A helical minibinder against a thioredoxin family protein

We start with an 86-residue helical minibinder that lays its first two helices against the target, a thioredoxin family protein from Paracoccaceae. All the structures and binding outcomes here are computational estimates, and none has been measured.

The target sequence: MLDTLLRRIPKAVTLGAAFGLLASLPALASDLTLWMFEQTGCAYCERWKAEVGDAYAITEEGRTAPLQMTNIRDGVPEGLTVVSMPVFTPTFILARNGQEIGRIEGYPGEDFFWGLLNQMLDRAAETGHQPASN

The starting binder: QLIEKYLEDFKFFMEHMLGQDPAQALRIFEQMIEAVYDNEELFEALEKMFREFAEKIRRGGNPKFEKMIEELERLFREYREELRRR

This is the structural model for those sequences.
Amino acid sequence: MLDTLLRRIPKAVTLGAAFGLLASLPALASDLTLWMFEQTGCAYCERWKAEVGDAYAITEEGRTAPLQMTNIRDGVPEGLTVVSMPVFTPTFILARNGQEIGRIEGYPGEDFFWGLLNQMLDRAAETGHQPASN
Amino acid sequence: QLIEKYLEDFKFFMEHMLGQDPAQALRIFEQMIEAVYDNEELFEALEKMFREFAEKIRRGGNPKFEKMIEELERLFREYREELRRR
């Protein structure tokens, strides 16, 4: 009796699995926030907004650490813990889950700002990748 | 190219810092040094520009910024020593 055990081979779906994996990459929710302490009449705050801030949200850095603005006169916002009260505007505080992990006091120009921010983000990534495993 | 961009920002800040409080200016300069100290070429270029700036301010005789200049000279020395340990 010829058994035409038709290969119920699951069709080669290996490509589908690989494609599905790539398509399922989540948009990463950020545990980092960049807090900008500012105030009305702050010329360097306006300069930062014009040179960096207008495009910040669409940069890789801006997606990693979304911007939140707060007025320095309102004190430290709820849910943020800082090392010390900001005394300059602008002051940028990088926070992980509401805890300050770095800051930029003042605005040193566009290129220095990006350099300082990327140093802080690199340190944050290293800390986030060090599991407390034993 | 990256070096030229940093140097232009540094020059711009130096040219406009006289309208700022010396303590705030010092903090910004400190952060600029911190941003570049691990790049020897950038660090040396900034140190050179700072030295020329300091000479210009001292020749102008404005004592308002003398303490800031002294602190920055100290910081450049400390970071230079840090670089030598590599």
């Amino acid at each position: 009796m010829l058994d035409t055990l038709l290969r119920r081979i699951p069709k080669a779906v290996t490509l589908g699995a690989a494609f599905g994996l790539l398509a399922s990459l989540p948009a990463l929710a950020s545990d980092l926030t960049l807090w900008m302490f500012e105030q009305t009449g702050c010329a360097y705050c306006e300069r930062w907004k014009a040179e960096v801030g207008d495009a910040y949200a669409i940069t890789e850095e801006g997606r990693t650490a979304p911007l939140q603005m707060t007025n320095i006169r309102d004190g430290v916002p709820e849910g943020l813990t800082v090392v010390s009260m900001p005394v300059f505007t602008p002051t940028f505080i990088l926070a992980r889950n509401g805890q300050e992990i770095g800051r930029i006091e003042g605005y040193p120009g566009e290129d220095f700002f990006w350099g300082l921010l990327n140093q802080m983000l690199d340190r944050a990534a290293e800390t986030g990748h060090q599991p407390a495993s034993n | 190219q990256l070096i030229e961009k940093y140097l232009e920002d540094f020059k711009f800040f130096m040219e406009h810092m006289l309208g700022q409080d010396p303590a705030q200016a010092l903090r910004i300069f400190e952060q600029m040094i911190e941003a570049v100290y691990d790049n020897e070429e950038l660090f040396e270029a900034l140190e050179k520009m700072f030295r020329e700036f300091a000479e210009k301010i001292r020749r102008g005789g404005n004592p308002k910024f003398e303490k800031m200049i002294e602190e920055l000279e100290r910081l450049f020395r400390e970071y230079r020593e840090e670089l030598r340990r590599r």

The binder's first helix puts K5, Y6, D9 and F10 against the start of a target helix, around D111 and F112. Its second helix runs R27, I28, Q31, M32 and A35 along the target's strand at E105, over the loop at P108 and on to L116. Toward the edge, binder F12, Q20 and Q24 meet target R47, Y44 and F88, respectively. Each trial makes a swap or two in the best design so far, which we'll call the reference.

Trial 1 is Q24→E, and its predicted affinity is lower than the reference's. Glutamate lies against target F88 just as glutamine did, while binder Q31 loses touch with target I104. A charge beside an aromatic ring may be less welcome than an amide, but so small a change in contacts explains little. We keep the starting design.

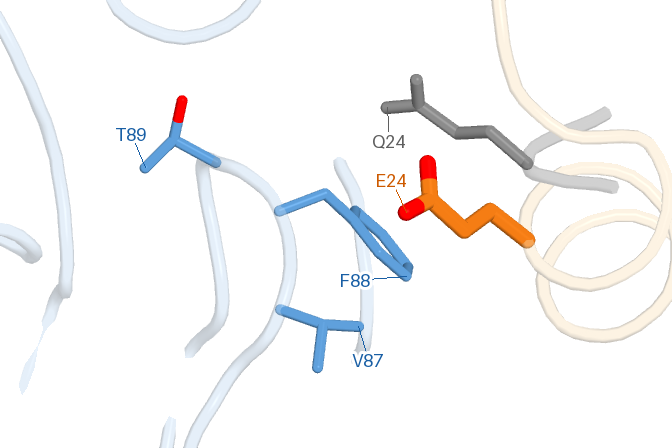
Binder Q24→E beside target V87, F88 and T89, with the old side chain gray, the new one orange and the target's residues blue. Here and below, any dashes link polar atoms that lie close in one sampled model; the text follows the consensus of the predictions, so the two can differ.

Trial 2 pairs F10→E with Q31→Y, and basically, this pushes predicted binding far downward. In the reference, binder F10 rests on target F112, while Q31 lies against I104, E105 and L116 and hydrogen-bonds to the E105 backbone. The variant has no reliable placement on the target. A charge facing F112 or a ring replacing that amide could each be responsible, and we keep neither.

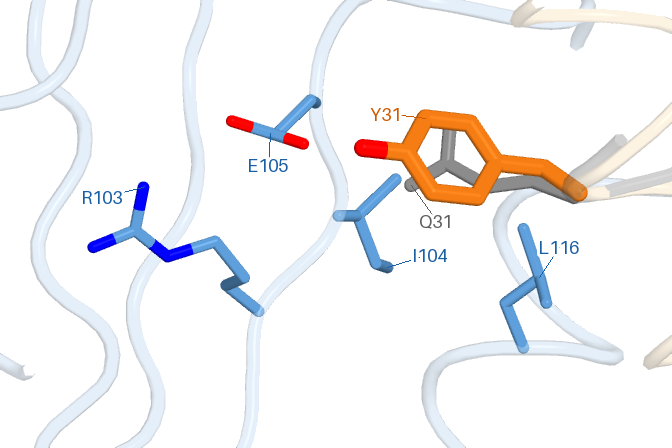
Binder Q31→Y, laid onto the earlier design's pose, with target R103, I104, E105 and L116.

Trial 3 brings R27→Y and V36→L, and expected affinity is greatly diminished. Binder R27 normally leans on target F88 and forms a salt bridge with E105, whereas V36 only grazes F112. Tyrosine cannot supply that positive charge, which makes it the natural suspect. But leucine adds bulk at the same time, and with no trustworthy model of the complex we can't separate the two.

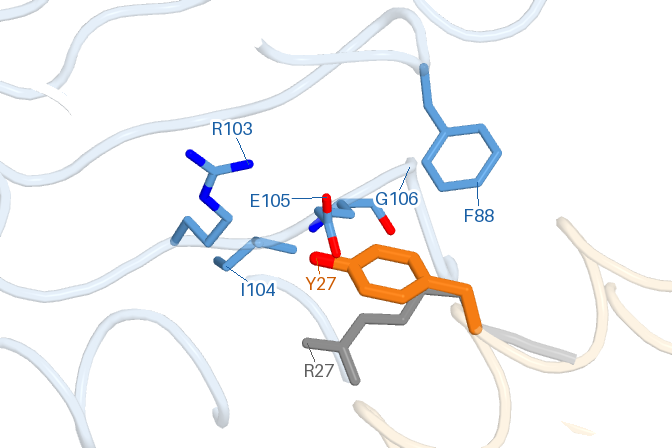
Binder R27→Y, laid onto the earlier design's pose, with target F88 and R103 through G106.

Trial 4 combines Q31→R and E34→D. Honestly, the prediction looks like a big step backward, with no dependable bound arrangement. Binder E34 only brushes target Q119, so Q31 has more to lose, including its bond to the E105 backbone. Arginine might seem a good partner for a glutamate, but it is probably too long to reproduce that bond. Aspartate, a poorer helix former than glutamate, may contribute too.

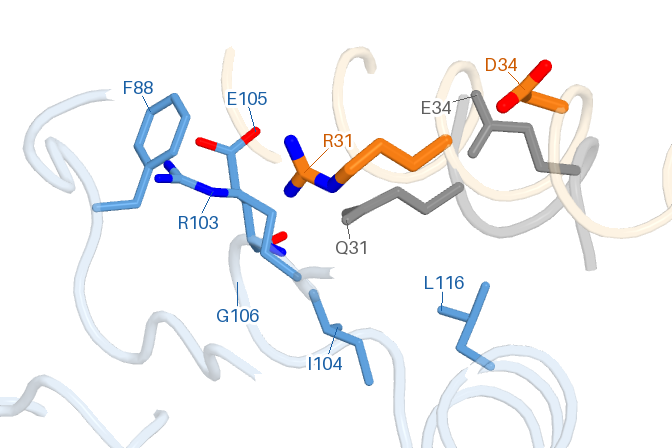
Binder Q31→R and E34→D, laid onto the earlier design's pose, with target F88, R103 through G106, and L116.

Trial 5 is D9→K, and modelled binding is sharply reduced. Binder D9 sits close to target D111, like charge against like charge, so lysine is tempting on paper. But D9 also nestles against G109 and F112 and hydrogen-bonds to the D111 backbone, and with lysine the binder finds no convincing fit. The first turn of a helix exposes backbone NH groups, and aspartate is well suited to capping them. That job appears to outweigh the repulsion.

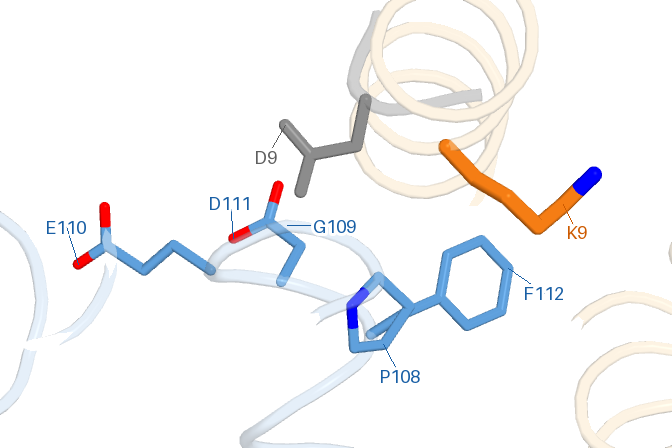
Binder D9→K beside target P108, G109, E110, D111 and F112.

Trial 6 is A35→L, and computed affinity comes out higher. With alanine, this binder position touches target F112 and L116 and has a backbone hydrogen bond with Q119. Leucine gives up that bond but spreads across F112, G115, L116 and Q119. Glycine has no side chain, so G115 plausibly leaves a hollow that leucine fills. Elsewhere, binder D9 gains a bond to the F112 backbone and binder L46 loses contact with F112. This becomes the reference.

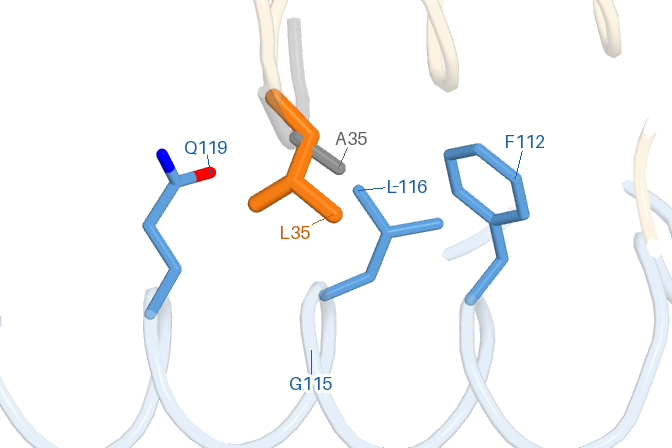
Binder A35→L against target F112, G115, L116 and Q119.

Trial 7 makes F29→I and R51→L, which together push predicted binding upward. Neither binder position has a lasting contact with the target, before or after, so the interface offers no explanation. Perhaps the pair changes how the binder's own helices fit together. We can't credit either swap alone, and both go into the reference.

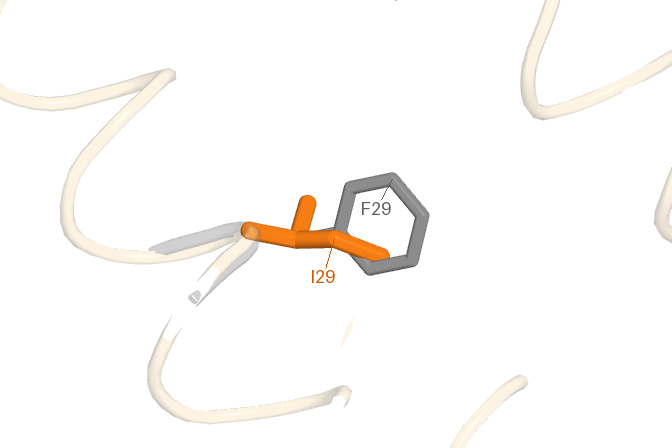
Binder F29→I, with no target residue close enough to be drawn.

Trial 8 returns to Q24→E, now in the updated reference, and expected affinity is more or less retained. Both side chains again lie on target F88, and this time binder Q20 loses its hydrogen bond to target Y44. The same swap was a predicted loss earlier, so its cost seems to depend on the surrounding design. It helps in neither setting, and Q24 stays.

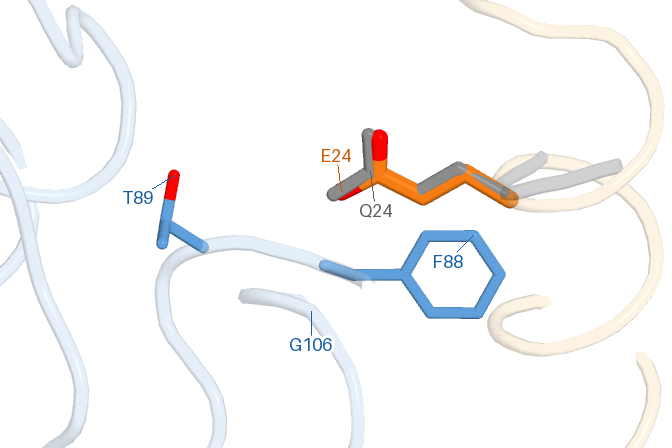
Binder Q24→E with target F88, T89 and G106.

Trial 9 pairs F12→K with Q20→E, and honestly, this looks like an improvement in the prediction. Binder F12 rested on target R47, and lysine makes no regular contact in its place. Binder E20 still lies against target Y44, though without glutamine's hydrogen bond, and binder A23 now reaches F88. So the design advances while giving up two interactions. A small shift toward F88 might be the reason, but neither swap is tested alone. Both are carried forward.

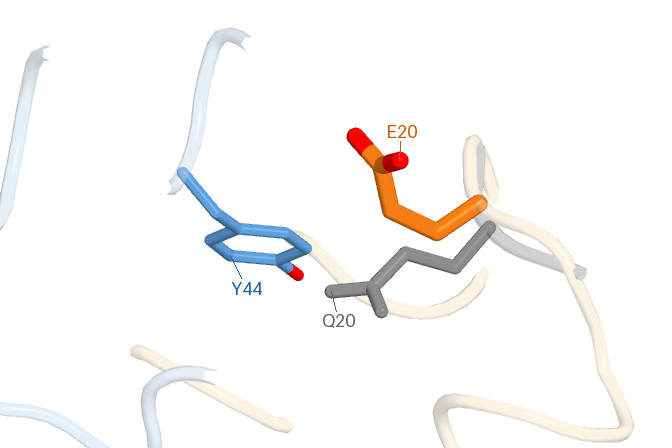
Binder Q20→E beside target Y44.

Trial 10 is Q31→Y by itself, and predicted binding is heavily reduced. In the reference, binder Q31 bonds to the target's E105 backbone and fits against E105 and L116. With tyrosine, no credible complex emerges. Here the swap is isolated, so it is enough to cause the drop. The edge of a strand offers backbone partners at fixed positions, and glutamine's amide probably has a reach and geometry that neither tyrosine nor arginine matches.

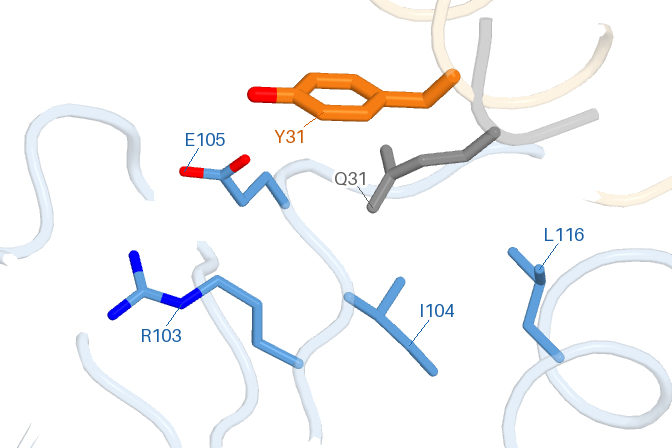
Binder Q31→Y, laid onto the earlier design's pose, with target R103, I104, E105 and L116.

Trial 11 introduces M14→R and H16→I, and computed affinity is far lower than the reference's. Binder H16 only skims target R47, whereas isoleucine settles on both Y44 and R47. Binder F10 also regains contact with target F112, while L35 loses Q119. Position 14 stays clear of the target either way. These contacts don't account for so large a fall, though replacing methionine with a charge could disturb the binder's own packing. More contact need not mean a better design.

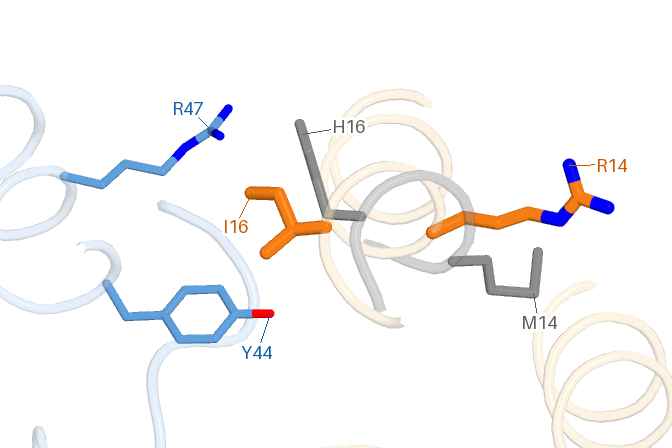
Binder H16→I and M14→R, with target Y44 and R47.

Trial 12 tries R27→K with L35→S, and this drives expected binding a long way down. Lysine keeps the positive charge and still touches target E105, but the salt bridge and the contact with F88 disappear. Serine retains L116 and has a backbone bond with Q119, yet no longer covers F112 or G115. Binder L46 returns to F112, and A23 leaves F88. Two parts of the interface thin out at once, so either swap could be costly.

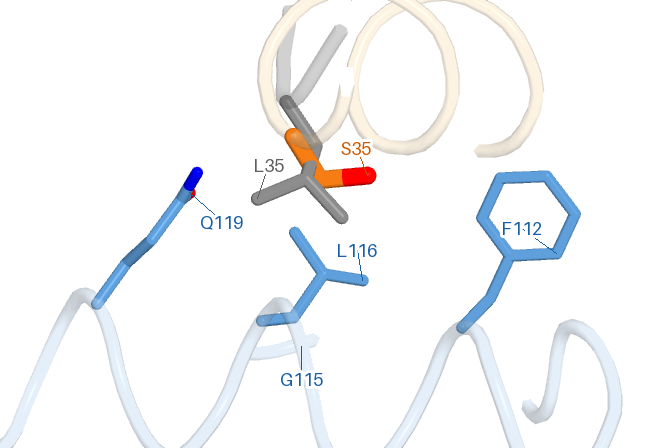
Binder L35→S against target F112, G115, L116 and Q119.

Trial 13 is A23→V with L35→A. Modelled affinity is severely diminished, and the binder's position becomes uncertain. Alanine at 35 removes the leucine that spans target F112 to Q119, undoing an earlier gain. But the starting design sits on the target with alanine there, so this may not be the whole story. Valine could crowd target F88 where binder A23 fits, and its branched side chain is less comfortable in a helix.

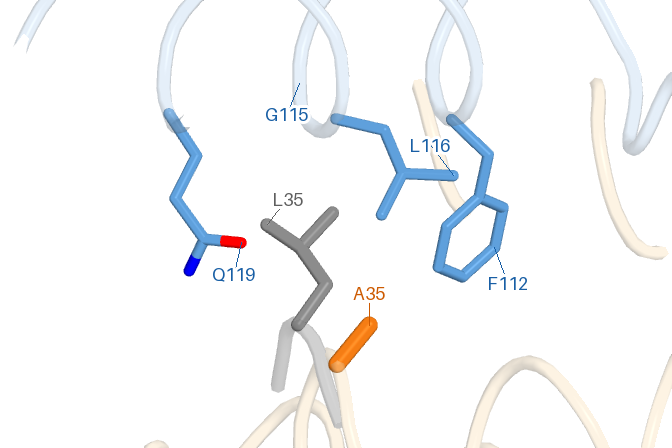
Binder L35→A, laid onto the earlier design's pose, with target F112, G115, L116 and Q119.

Trial 14 makes Y6→V and D9→V, and the prediction looks like a major step backward, without a believable complex. In the reference, binder Y6 covers target D111 and F112, and D9 now bonds to the backbone of E110, D111 and F112. Valine is too short to replace the ring, and its side chain cannot accept hydrogen bonds. The result agrees with the capping role we inferred for D9, although the loss of Y6 may matter as well.

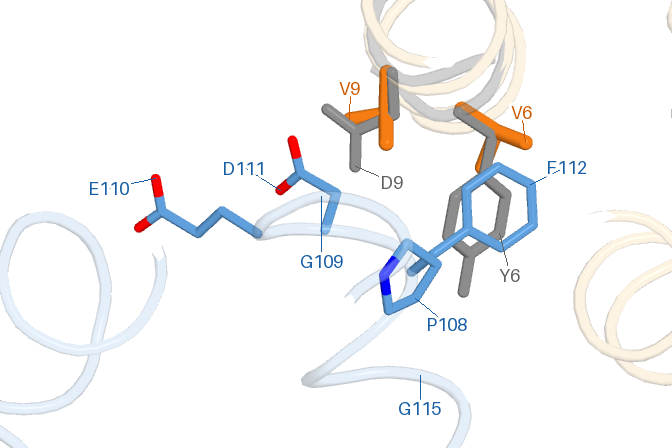
Binder D9→V and Y6→V, laid onto the earlier design's pose, with target P108 through F112 and G115.

Trial 15 is K5→R, and predicted binding is essentially unchanged. Binder position 5 rests against target D111 with either residue. Both are long and positively charged, so either presumably suits this acidic neighbour. With nothing gained, the reference keeps lysine.

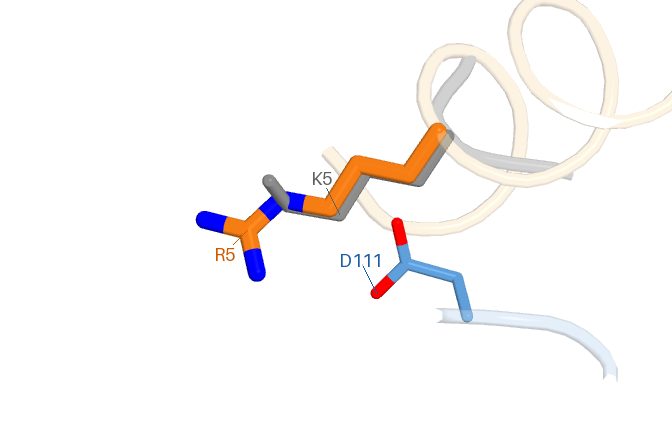
Binder K5→R beside target D111.

Trial 16 combines Q24→T and I28→Y, and computed affinity is much lower. In the reference, binder Q24 lies on target F88 and bonds to the T89 backbone, while I28 fits against G106 and P108. Threonine may be too short for that bond, and tyrosine too large for a spot so near the target's backbone. The variant can't be placed with any assurance, so both remain conjectures.

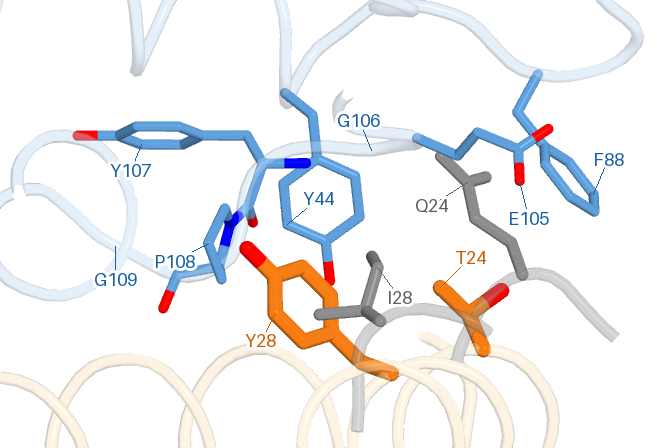
Binder I28→Y and Q24→T, laid onto the earlier design's pose, with target Y44, F88 and E105 through G109.

Trial 17 pairs Y6→F with I28→E, which sends predicted binding steeply downward and leaves no well-defined complex. Phenylalanine preserves the ring that binder Y6 lays on target D111 and F112, dropping only the hydroxyl. Glutamate puts a charge where I28 makes close, nonpolar contact with G106 and P108. That seems the harsher change, though the pairing prevents us from clearing phenylalanine.

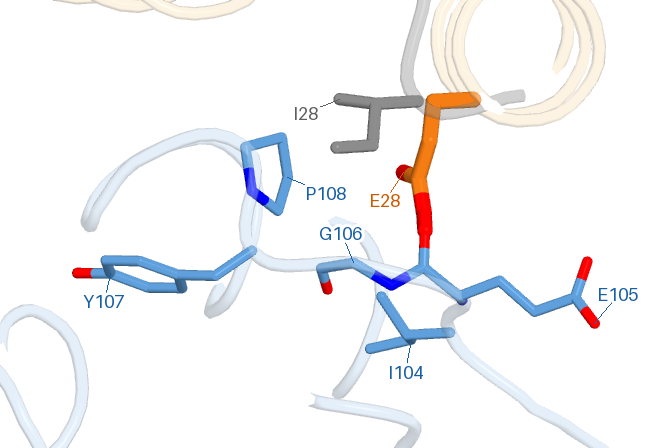
Binder I28→E with target I104, E105, G106, Y107 and P108.

The best design overall is the one from trial 9, carrying F12→K, Q20→E, F29→I, A35→L and R51→L. It is predicted to bind far better than the start, and its interface is modelled with confidence.

Its sequence: QLIEKYLEDFKKFMEHMLGEDPAQALRIIEQMIELVYDNEELFEALEKMFLEFAEKIRRGGNPKFEKMIEELERLFREYREELRRR

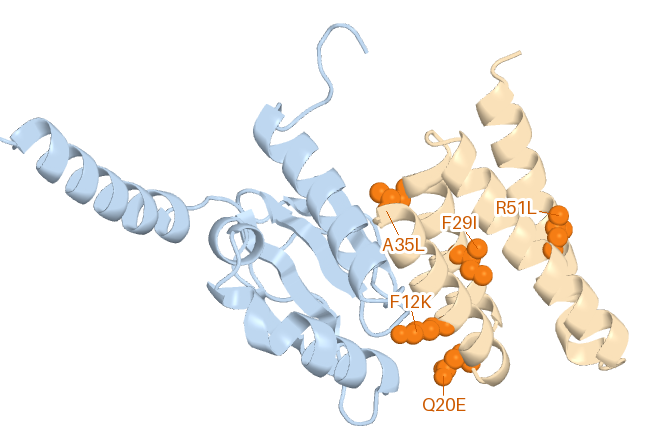
The whole final complex, with the target pale blue, the binder pale orange and the side chains that differ from the start as orange spheres.

So what does this target want from a binder? The predictions favor a nonpolar centre, with binder L35 filling the space by target F112, G115 and L116, M32 and V36 alongside it on F112, and the compact I28 against G106 and P108. They also favor two precise polar contacts with the target's backbone: binder D9 at the start of the E110 to F112 helical turn, and Q31 at E105. Single swaps support L35, D9 and Q31 most directly.

Around that centre, the modelled interface favors an arginine at binder position 27 that reaches both target E105 and F88, and tyrosine at 6 over D111 and F112, although these, like I28, are only changed in pairs. Binder A23 and Q24 cover target F88, and position 5 takes either lysine or arginine. The contact with target R47 and the hydrogen bond to Y44 appear dispensable, and binder positions away from the target can matter too.

The predictions argue against reversing the charge at binder position 9 just because D111 is near, against a bulky ring at 31, and against shrinking 35. More tentatively, they discourage a charge or a large ring at 28, and any assumption that lysine can stand in for R27.